Designing an antibody Fv against a cupin domain-containing protein from Lactobacillaceae

Target: MRLDLKNLINYHDEQISSRFLSDKIGTSAPLTLYAFAANETISNEVSQLQKVFMVLEGQLQVSYATTEREEIATAGELIIVPANEAHNLKALTPCKYFQLELPSNN

Starting heavy (HC) and light (LC) chains, each numbered sequentially: VH: EVQLVQSGAEVKKPGESLRISCKGSGYKFNYYEIEWVRQMPGKGLEWMGDIDVQIDKATYSPSFQGHVTISADKSISTAYLQWSSLKASDTAMYYCARSDGRSYLIMVYWGQGTLVTVSS VL: DIVMTQTPLSLPVTPGEPASISCKSSQSLQPHFGNKIPLTWYLQKPGQSPQLLIYWASTRASGVPDRFSGSGSGTDFTLKISRVEAEDVGVYYCQNSYYGRKTFGQGTKLEIK

Predicted structure:
Amino acid sequence: MRLDLKNLINYHDEQISSRFLSDKIGTSAPLTLYAFAANETISNEVSQLQKVFMVLEGQLQVSYATTEREEIATAGELIIVPANEAHNLKALTPCKYFQLELPSNN
Amino acid sequence: EVQLVQSGAEVKKPGESLRISCKGSGYKFNYYEIEWVRQMPGKGLEWMGDIDVQIDKATYSPSFQGHVTISADKSISTAYLQWSSLKASDTAMYYCARSDGRSYLIMVYWGQGTLVTVSS
Amino acid sequence: DIVMTQTPLSLPVTPGEPASISCKSSQSLQPHFGNKIPLTWYLQKPGQSPQLLIYWASTRASGVPDRFSGSGSGTDFTLKISRVEAEDVGVYYCQNSYYGRKTFGQGTKLEIK
Repeated sequence: MRLDLKNLINYHDEQISSRFLSDKIGTSAPLTLYAFAANETISNEVSQLQKVFMVLEGQLQVSYATTEREEIATAGELIIVPANEAHNLKALTPCKYFQLELPSNN
Repeated sequence: EVQLVQSGAEVKKPGESLRISCKGSGYKFNYYEIEWVRQMPGKGLEWMGDIDVQIDKATYSPSFQGHVTISADKSISTAYLQWSSLKASDTAMYYCARSDGRSYLIMVYWGQGTLVTVSS
Repeated sequence: DIVMTQTPLSLPVTPGEPASISCKSSQSLQPHFGNKIPLTWYLQKPGQSPQLLIYWASTRASGVPDRFSGSGSGTDFTLKISRVEAEDVGVYYCQNSYYGRKTFGQGTKLEIK
């Protein structure tokens, strides 16, 4: 099975779009596609699982509430957020990415 | 204008096969899931499953797994619900609905329904 | 699977009076992302297909009058109509969505008495 991930999700004006893929493709880890309109945000996210953000297009900012640091990724780049680390997401441009949630090895 | 138009009412006998259809128009058919919902006479709504047209994968409620087949033909923008052997308990109204393209969790547009009557 | 339980199942109301419908889930409904709880309300008017009313527990769908409001979190959700009108008759359903699976409540039939 080959998937064109950028074509599996569409932008909506001033909104965030999401598509849960794991059950469709038979993967065990939660895999979700996102498309953010420019300047859309998700605040105060935390997971007991490690999150991996793989940017497909545009610019995604991830910031960390406790450390005041931020990271920006573009197409082909990946950001890893450790389990239990509170974070915020912002699309600096219209942005598509996929998110995996994985058990941490330690 | 997003529209879902379903095939007409059916009167069948137990043991017969049946395929009902749901034709989508006014949007890019491949980009959305089509949901199927059963409503037995005088009863509430029951989610049966969906077809992800773009991936060509059906998902089923446990109650309907192995009892029905959900499919689509994207060349004619049509989704299908199919029984290989109908039972009297399959007598119901069947709706198709298009999922919301923002989250795929919400059924925004609904077909007019197809009444299926299965009598011995 | 998550079970959605609605109360009351039948709700006779005098026009102009408020109405309230409860929907309880067998498990806490976690936000999909941010504060977006995957709890949806539909209305099925007599002889019609269902129509979207409220999504994300509290967001009104386009064209829905502001006399309709949704609230709740965790296991307890409420749909309120501040002043019932004759056009509001029908059956109201709550629905959860979780990892692609959808479950409806039993429905609440709203009638004018």

All structures and binding outcomes here are computed, not measured.

1. Q: With threonine in place of LC Tyr99, is the mutant affinity-enhancing, affinity-reducing or neutral? A: Strongly affinity-reducing, by prediction. In CDR-L3, the tyrosine rests against target Phe20, and the mutant has no reliable pose. Threonine is probably too short to replace that aromatic contact.

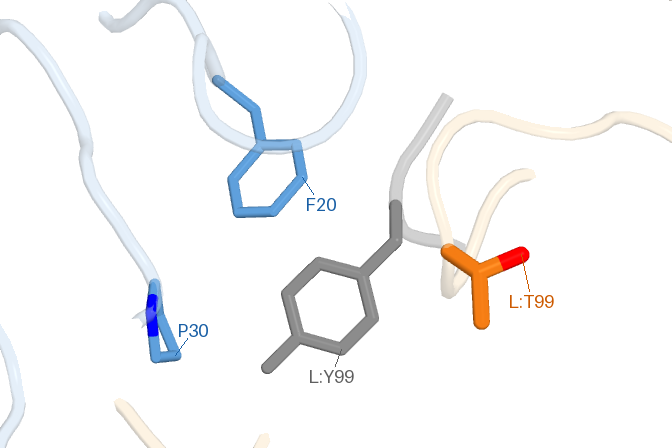
Threonine in place of LC Tyr99, near target Phe20 and Pro30, with the old side chain gray, the new orange and the target blue. The close-ups each come from a single predicted structure, whose polar contacts are dashed; the text counts only contacts that most of the models share.

2. Q: How would binding shift with lysine in place of LC Phe33? A: It is predicted to weaken greatly. This CDR-L1 ring touches target Ile16, Tyr34 and Ile42, a largely nonpolar patch that presumably suits a charge poorly. The mutant cannot be placed with confidence.

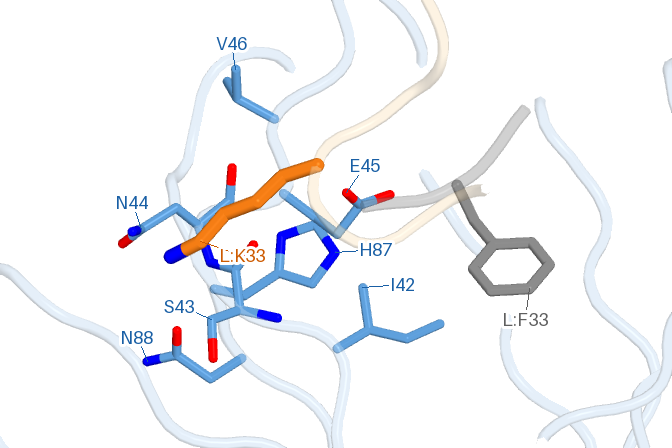
Lysine in place of LC Phe33, with target Ile42, Ser43 and Glu45.

3. Q: With valine in place of HC Ile55, does the mutant bind less well than the best design so far? A: Yes, far less well in the model. The CDR-H2 isoleucine nestles among target Met1, Leu3, Leu8 and Lys24. Valine, one carbon smaller, may underfill this spot, though its pose is too uncertain to tell.

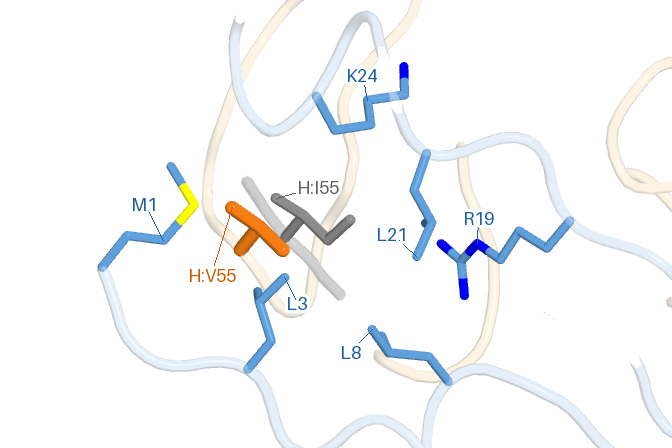
Valine in place of HC Ile55, with target Met1, Leu3, Leu8 and Lys24.

4. Q: Does binding get worse or better with phenylalanine in place of HC Ile55 and glycine in place of LC Tyr99? A: Much worse, the prediction says. No dependable pose emerges. The ring may crowd target Leu3 and Leu8, while glycine has no side chain to offer target Phe20. Either swap could be responsible.

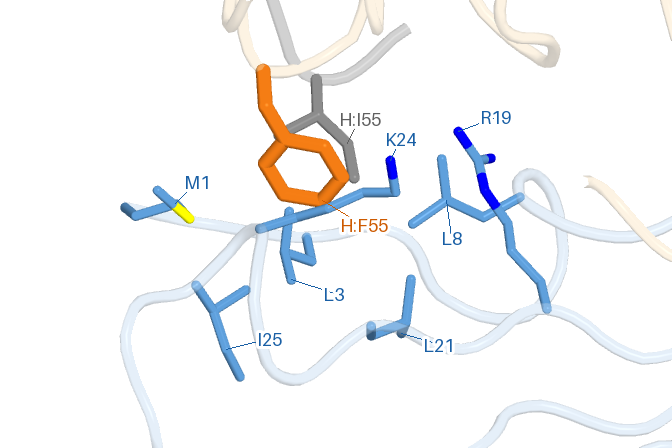
Phenylalanine in place of HC Ile55, with target Leu3, Leu8 and Lys24.

5. Q: Do proline in place of LC Phe33 and aspartate in place of LC Gly34 make a better binder? A: No, a far worse one by prediction, with an uncertain pose. Proline removes the aromatic ring. The glycine backbone hydrogen-bonds to target Glu45, which might repel an aspartate. The two effects cannot be separated.

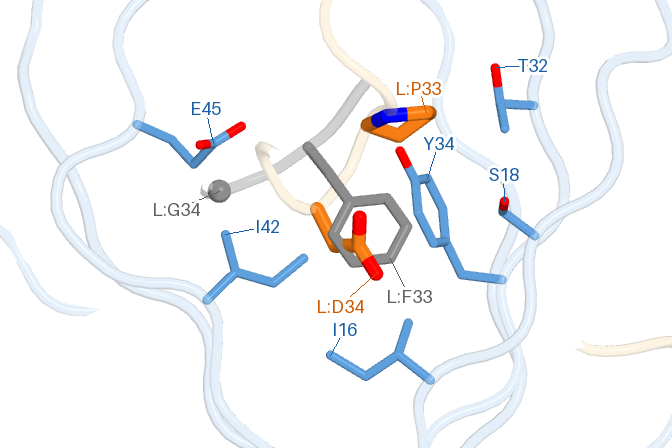
Proline and aspartate in place of LC Phe33 and Gly34, with target Tyr34, Ile42 and Glu45.

6. Q: How would you classify the mutant with serine in place of HC Asp50 and isoleucine in place of HC Tyr104? A: Roughly neutral for predicted affinity. The aspartate's salt bridge to target Lys24 and the tyrosine's packing on target Arg19 both disappear, and neither replacement makes a lasting contact. The contacts do not explain why this costs so little. The starting design stays.

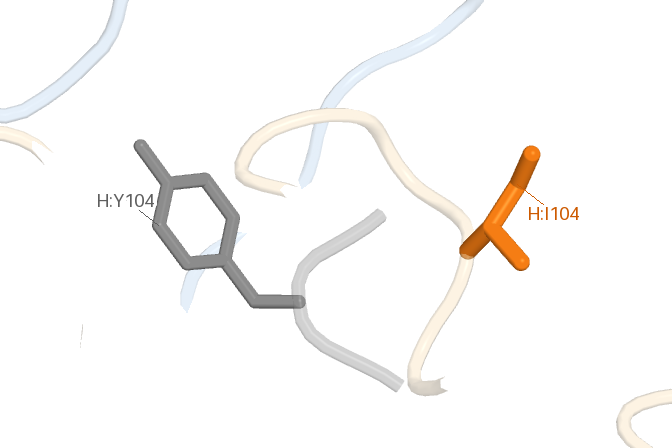
Isoleucine in place of HC Tyr104, with no target residue close enough to draw.

7. Q: How would binding shift with tyrosine in place of HC Glu33 and phenylalanine in place of HC Tyr104? A: It is predicted to strengthen. In CDR-H1, a salt bridge to target Lys24 gives way to ring packing, plausibly along the lysine's nonpolar stem, and HC Thr59 now touches that lysine too. In CDR-H3, phenylalanine keeps the contact with target Arg19 without a hydroxyl. Neither swap can be credited alone, and both carry forward.

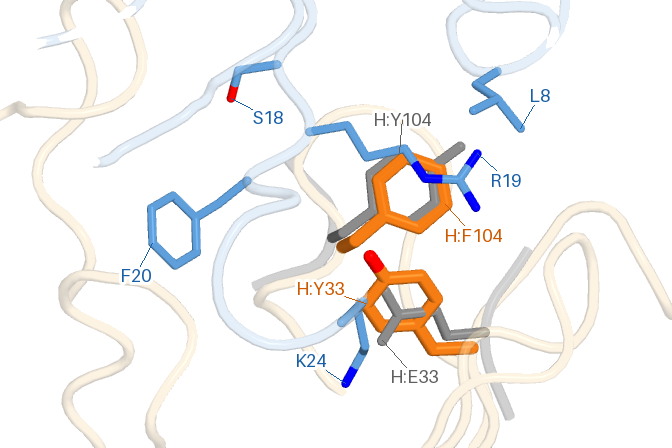
Tyrosine in place of HC Glu33 and phenylalanine in place of HC Tyr104, with target Arg19, Phe20 and Lys24.

8. Q: With isoleucine in place of HC Arg102, does the mutant bind less well than the best design so far? A: No, it is predicted to bind better. This CDR-H3 position loses its hydrogen bond to target Gln15, but keeps its packing on target His12 and its backbone hydrogen bond with target Ser18. It also gains contact with target Ser17. A compact nonpolar side chain may sit better along this strand. The swap is kept.

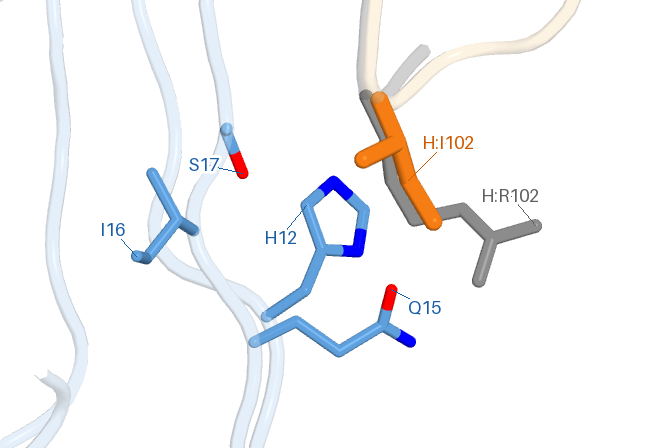
Isoleucine in place of HC Arg102, with target His12, Gln15 and Ser17.

9. Q: Does binding get worse or better with arginine in place of HC Lys57? A: Neither, by prediction. Both long, positive side chains lie against target Met1 and Lys24, so they seem interchangeable. The binder keeps its lysine.

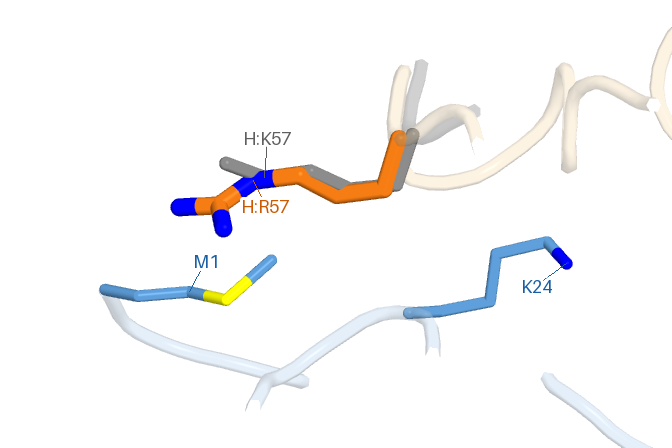
Arginine in place of HC Lys57, with target Met1 and Lys24.

10. Q: Does alanine in place of LC Arg101 make a better binder? A: No, the model makes it much worse. The CDR-L3 arginine forms a salt bridge with target Asp23, which alanine cannot do. The mutant has no trustworthy pose, suggesting that this charge pair anchors the complex.

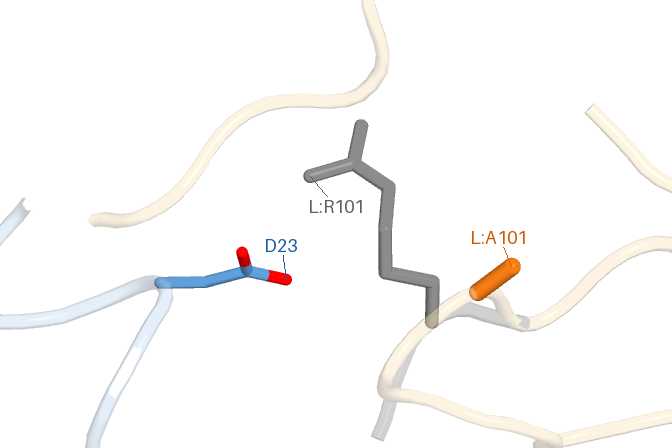
Alanine in place of LC Arg101, with target Asp23.

11. Q: How would you classify the mutant with glutamate in place of HC Gly101? A: Affinity-enhancing, by prediction. Glycine only grazes target His12, whereas glutamate packs against it and hydrogen-bonds to it through the backbone. The gain may therefore owe more to fit than to charge. Other contacts rearrange, with LC Phe33 reaching target Phe20 and Thr32. This becomes the best design so far.

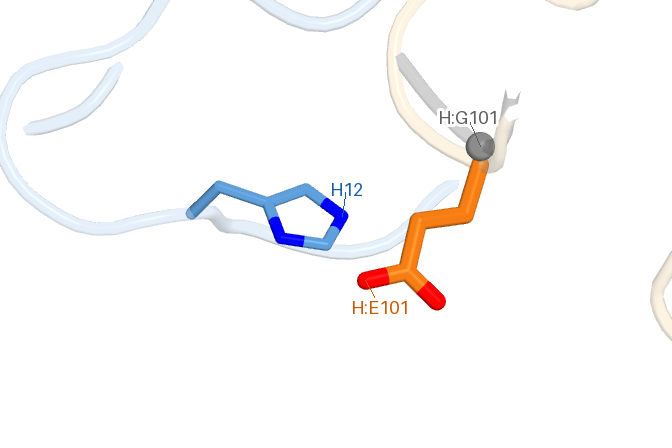
Glutamate in place of HC Gly101, with target His12.

12. Q: How would binding shift with glutamate in place of HC Ile102? A: It is predicted to weaken sharply. The binder moves, and this position trades its contacts with target His12, Gln15 and Ser18 for a backbone hydrogen bond with target Leu8. HC Glu101 also loses its bond to target His12. Since arginine and isoleucine both hold the strand, a negative charge beside HC Glu101 may be the problem.

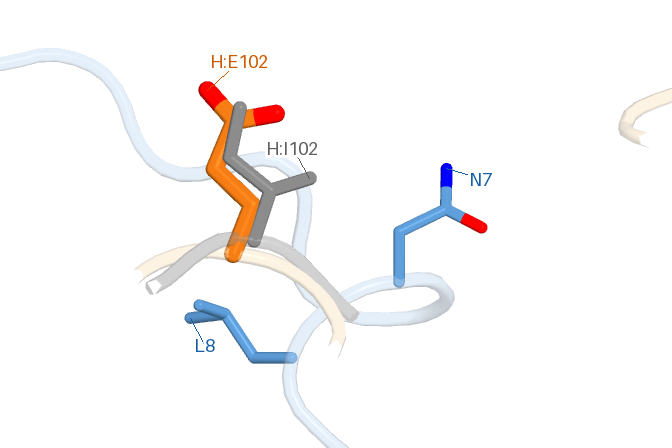
Glutamate in place of HC Ile102, with target Asn7 and Leu8.

13. Q: With histidine in place of HC Thr59, does the mutant bind less well than the best design so far? A: Yes, much less well by prediction. The CDR-H2 threonine touches target Asp23 and Lys24 and hydrogen-bonds to the lysine. A ring may be too bulky here, but no credible pose confirms it.

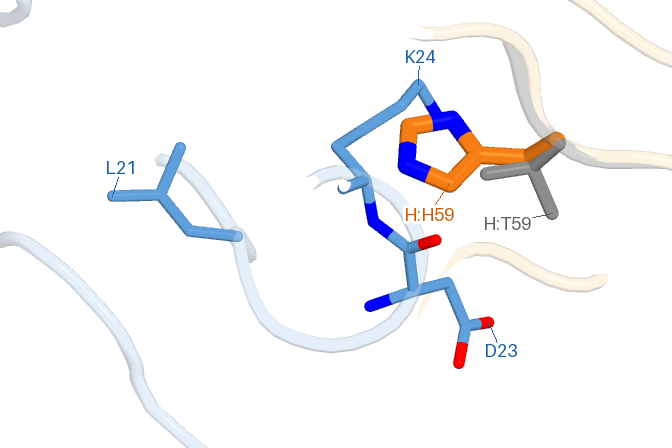
Histidine in place of HC Thr59, with target Asp23 and Lys24.

14. Q: Does binding get worse or better with proline in place of HC Glu101 and tyrosine in place of LC Phe33? A: Far worse in the model, and the pose is unresolved. Proline constrains the backbone that bonds to target His12. Tyrosine adds a hydroxyl to the ring lying against target Ser18, Phe20 and Thr32. Either could disturb the fit.

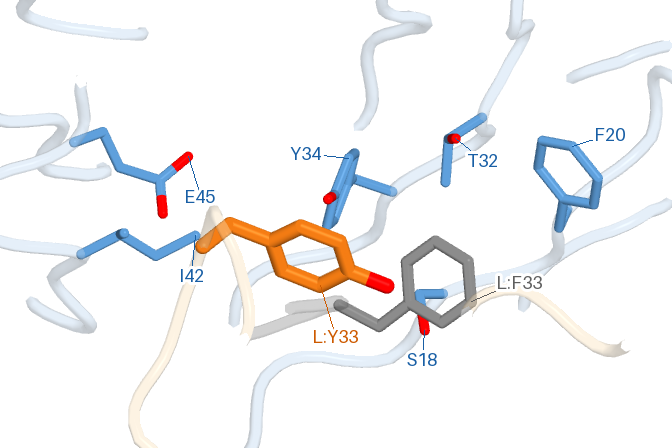
Tyrosine in place of LC Phe33, with target Ser18, Phe20 and Thr32.

15. Q: Do tyrosine in place of HC Asp50 and tryptophan in place of HC Lys57 make a better binder? A: No, a much worse one by prediction. Tyrosine gives up the salt bridge to target Lys24 and only brushes target Phe20. Tryptophan still touches that lysine but loses target Met1. The binder shifts, taking HC Gln54 off target Asn7 and Leu8. Mutant 6 tolerates losing the same salt bridge, so added bulk is the likelier cause.

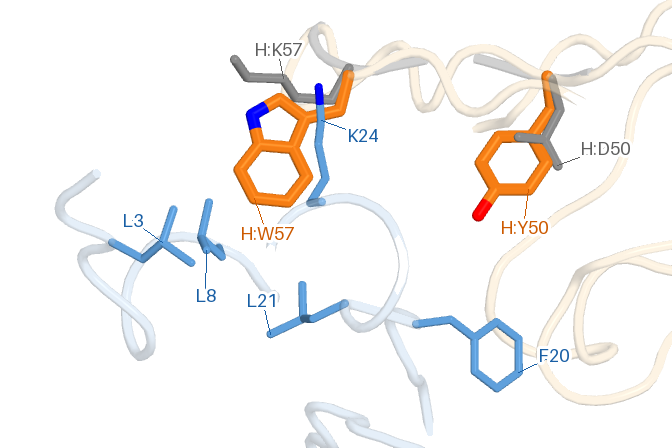
Tyrosine in place of HC Asp50 and tryptophan in place of HC Lys57, with target Phe20 and Lys24.

The best design overall is mutant 11, which carries HC Tyr33, Glu101, Ile102 and Phe104 and is predicted to bind far better than the start: VH: EVQLVQSGAEVKKPGESLRISCKGSGYKFNYYYIEWVRQMPGKGLEWMGDIDVQIDKATYSPSFQGHVTISADKSISTAYLQWSSLKASDTAMYYCARSDEISFLIMVYWGQGTLVTVSS VL: DIVMTQTPLSLPVTPGEPASISCKSSQSLQPHFGNKIPLTWYLQKPGQSPQLLIYWASTRASGVPDRFSGSGSGTDFTLKISRVEAEDVGVYYCQNSYYGRKTFGQGTKLEIK

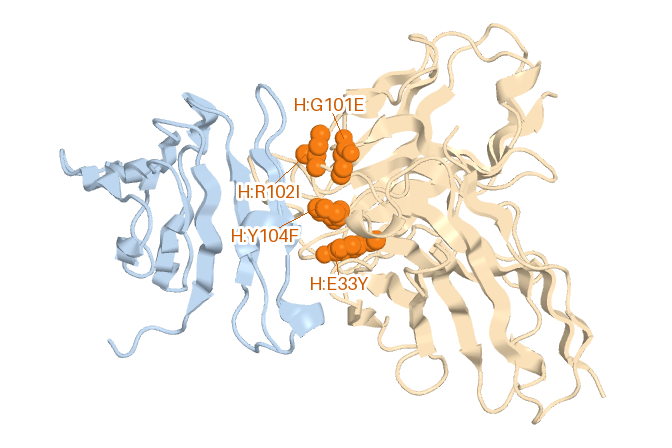
The final complex, with the target pale blue, the binder pale orange and the changed side chains as orange spheres.

The predictions favor aromatic rings at LC Phe33 and Tyr99 against target Phe20, a positive LC Arg101 opposite target Asp23, and a closely fitting HC Ile55 against target Leu3 and Leu8. Around target Lys24, they favor a small, polar HC Thr59 and accept lysine or arginine at HC 57. HC Tyr33 and Phe104, favored as a pair, lay rings against target Lys24 and Arg19, while the untested HC Asp52 and Gln54 supply polar partners for that arginine. Near target His12 and Ser18, HC Glu101 and a nonpolar HC Ile102 combine packing with backbone hydrogen bonds.

The predictions argue against shrinking HC Ile55, LC Tyr99 or LC Arg101, putting a positive charge at LC 33 or a negative one at HC 102, and adding bulky rings to CDR-H2.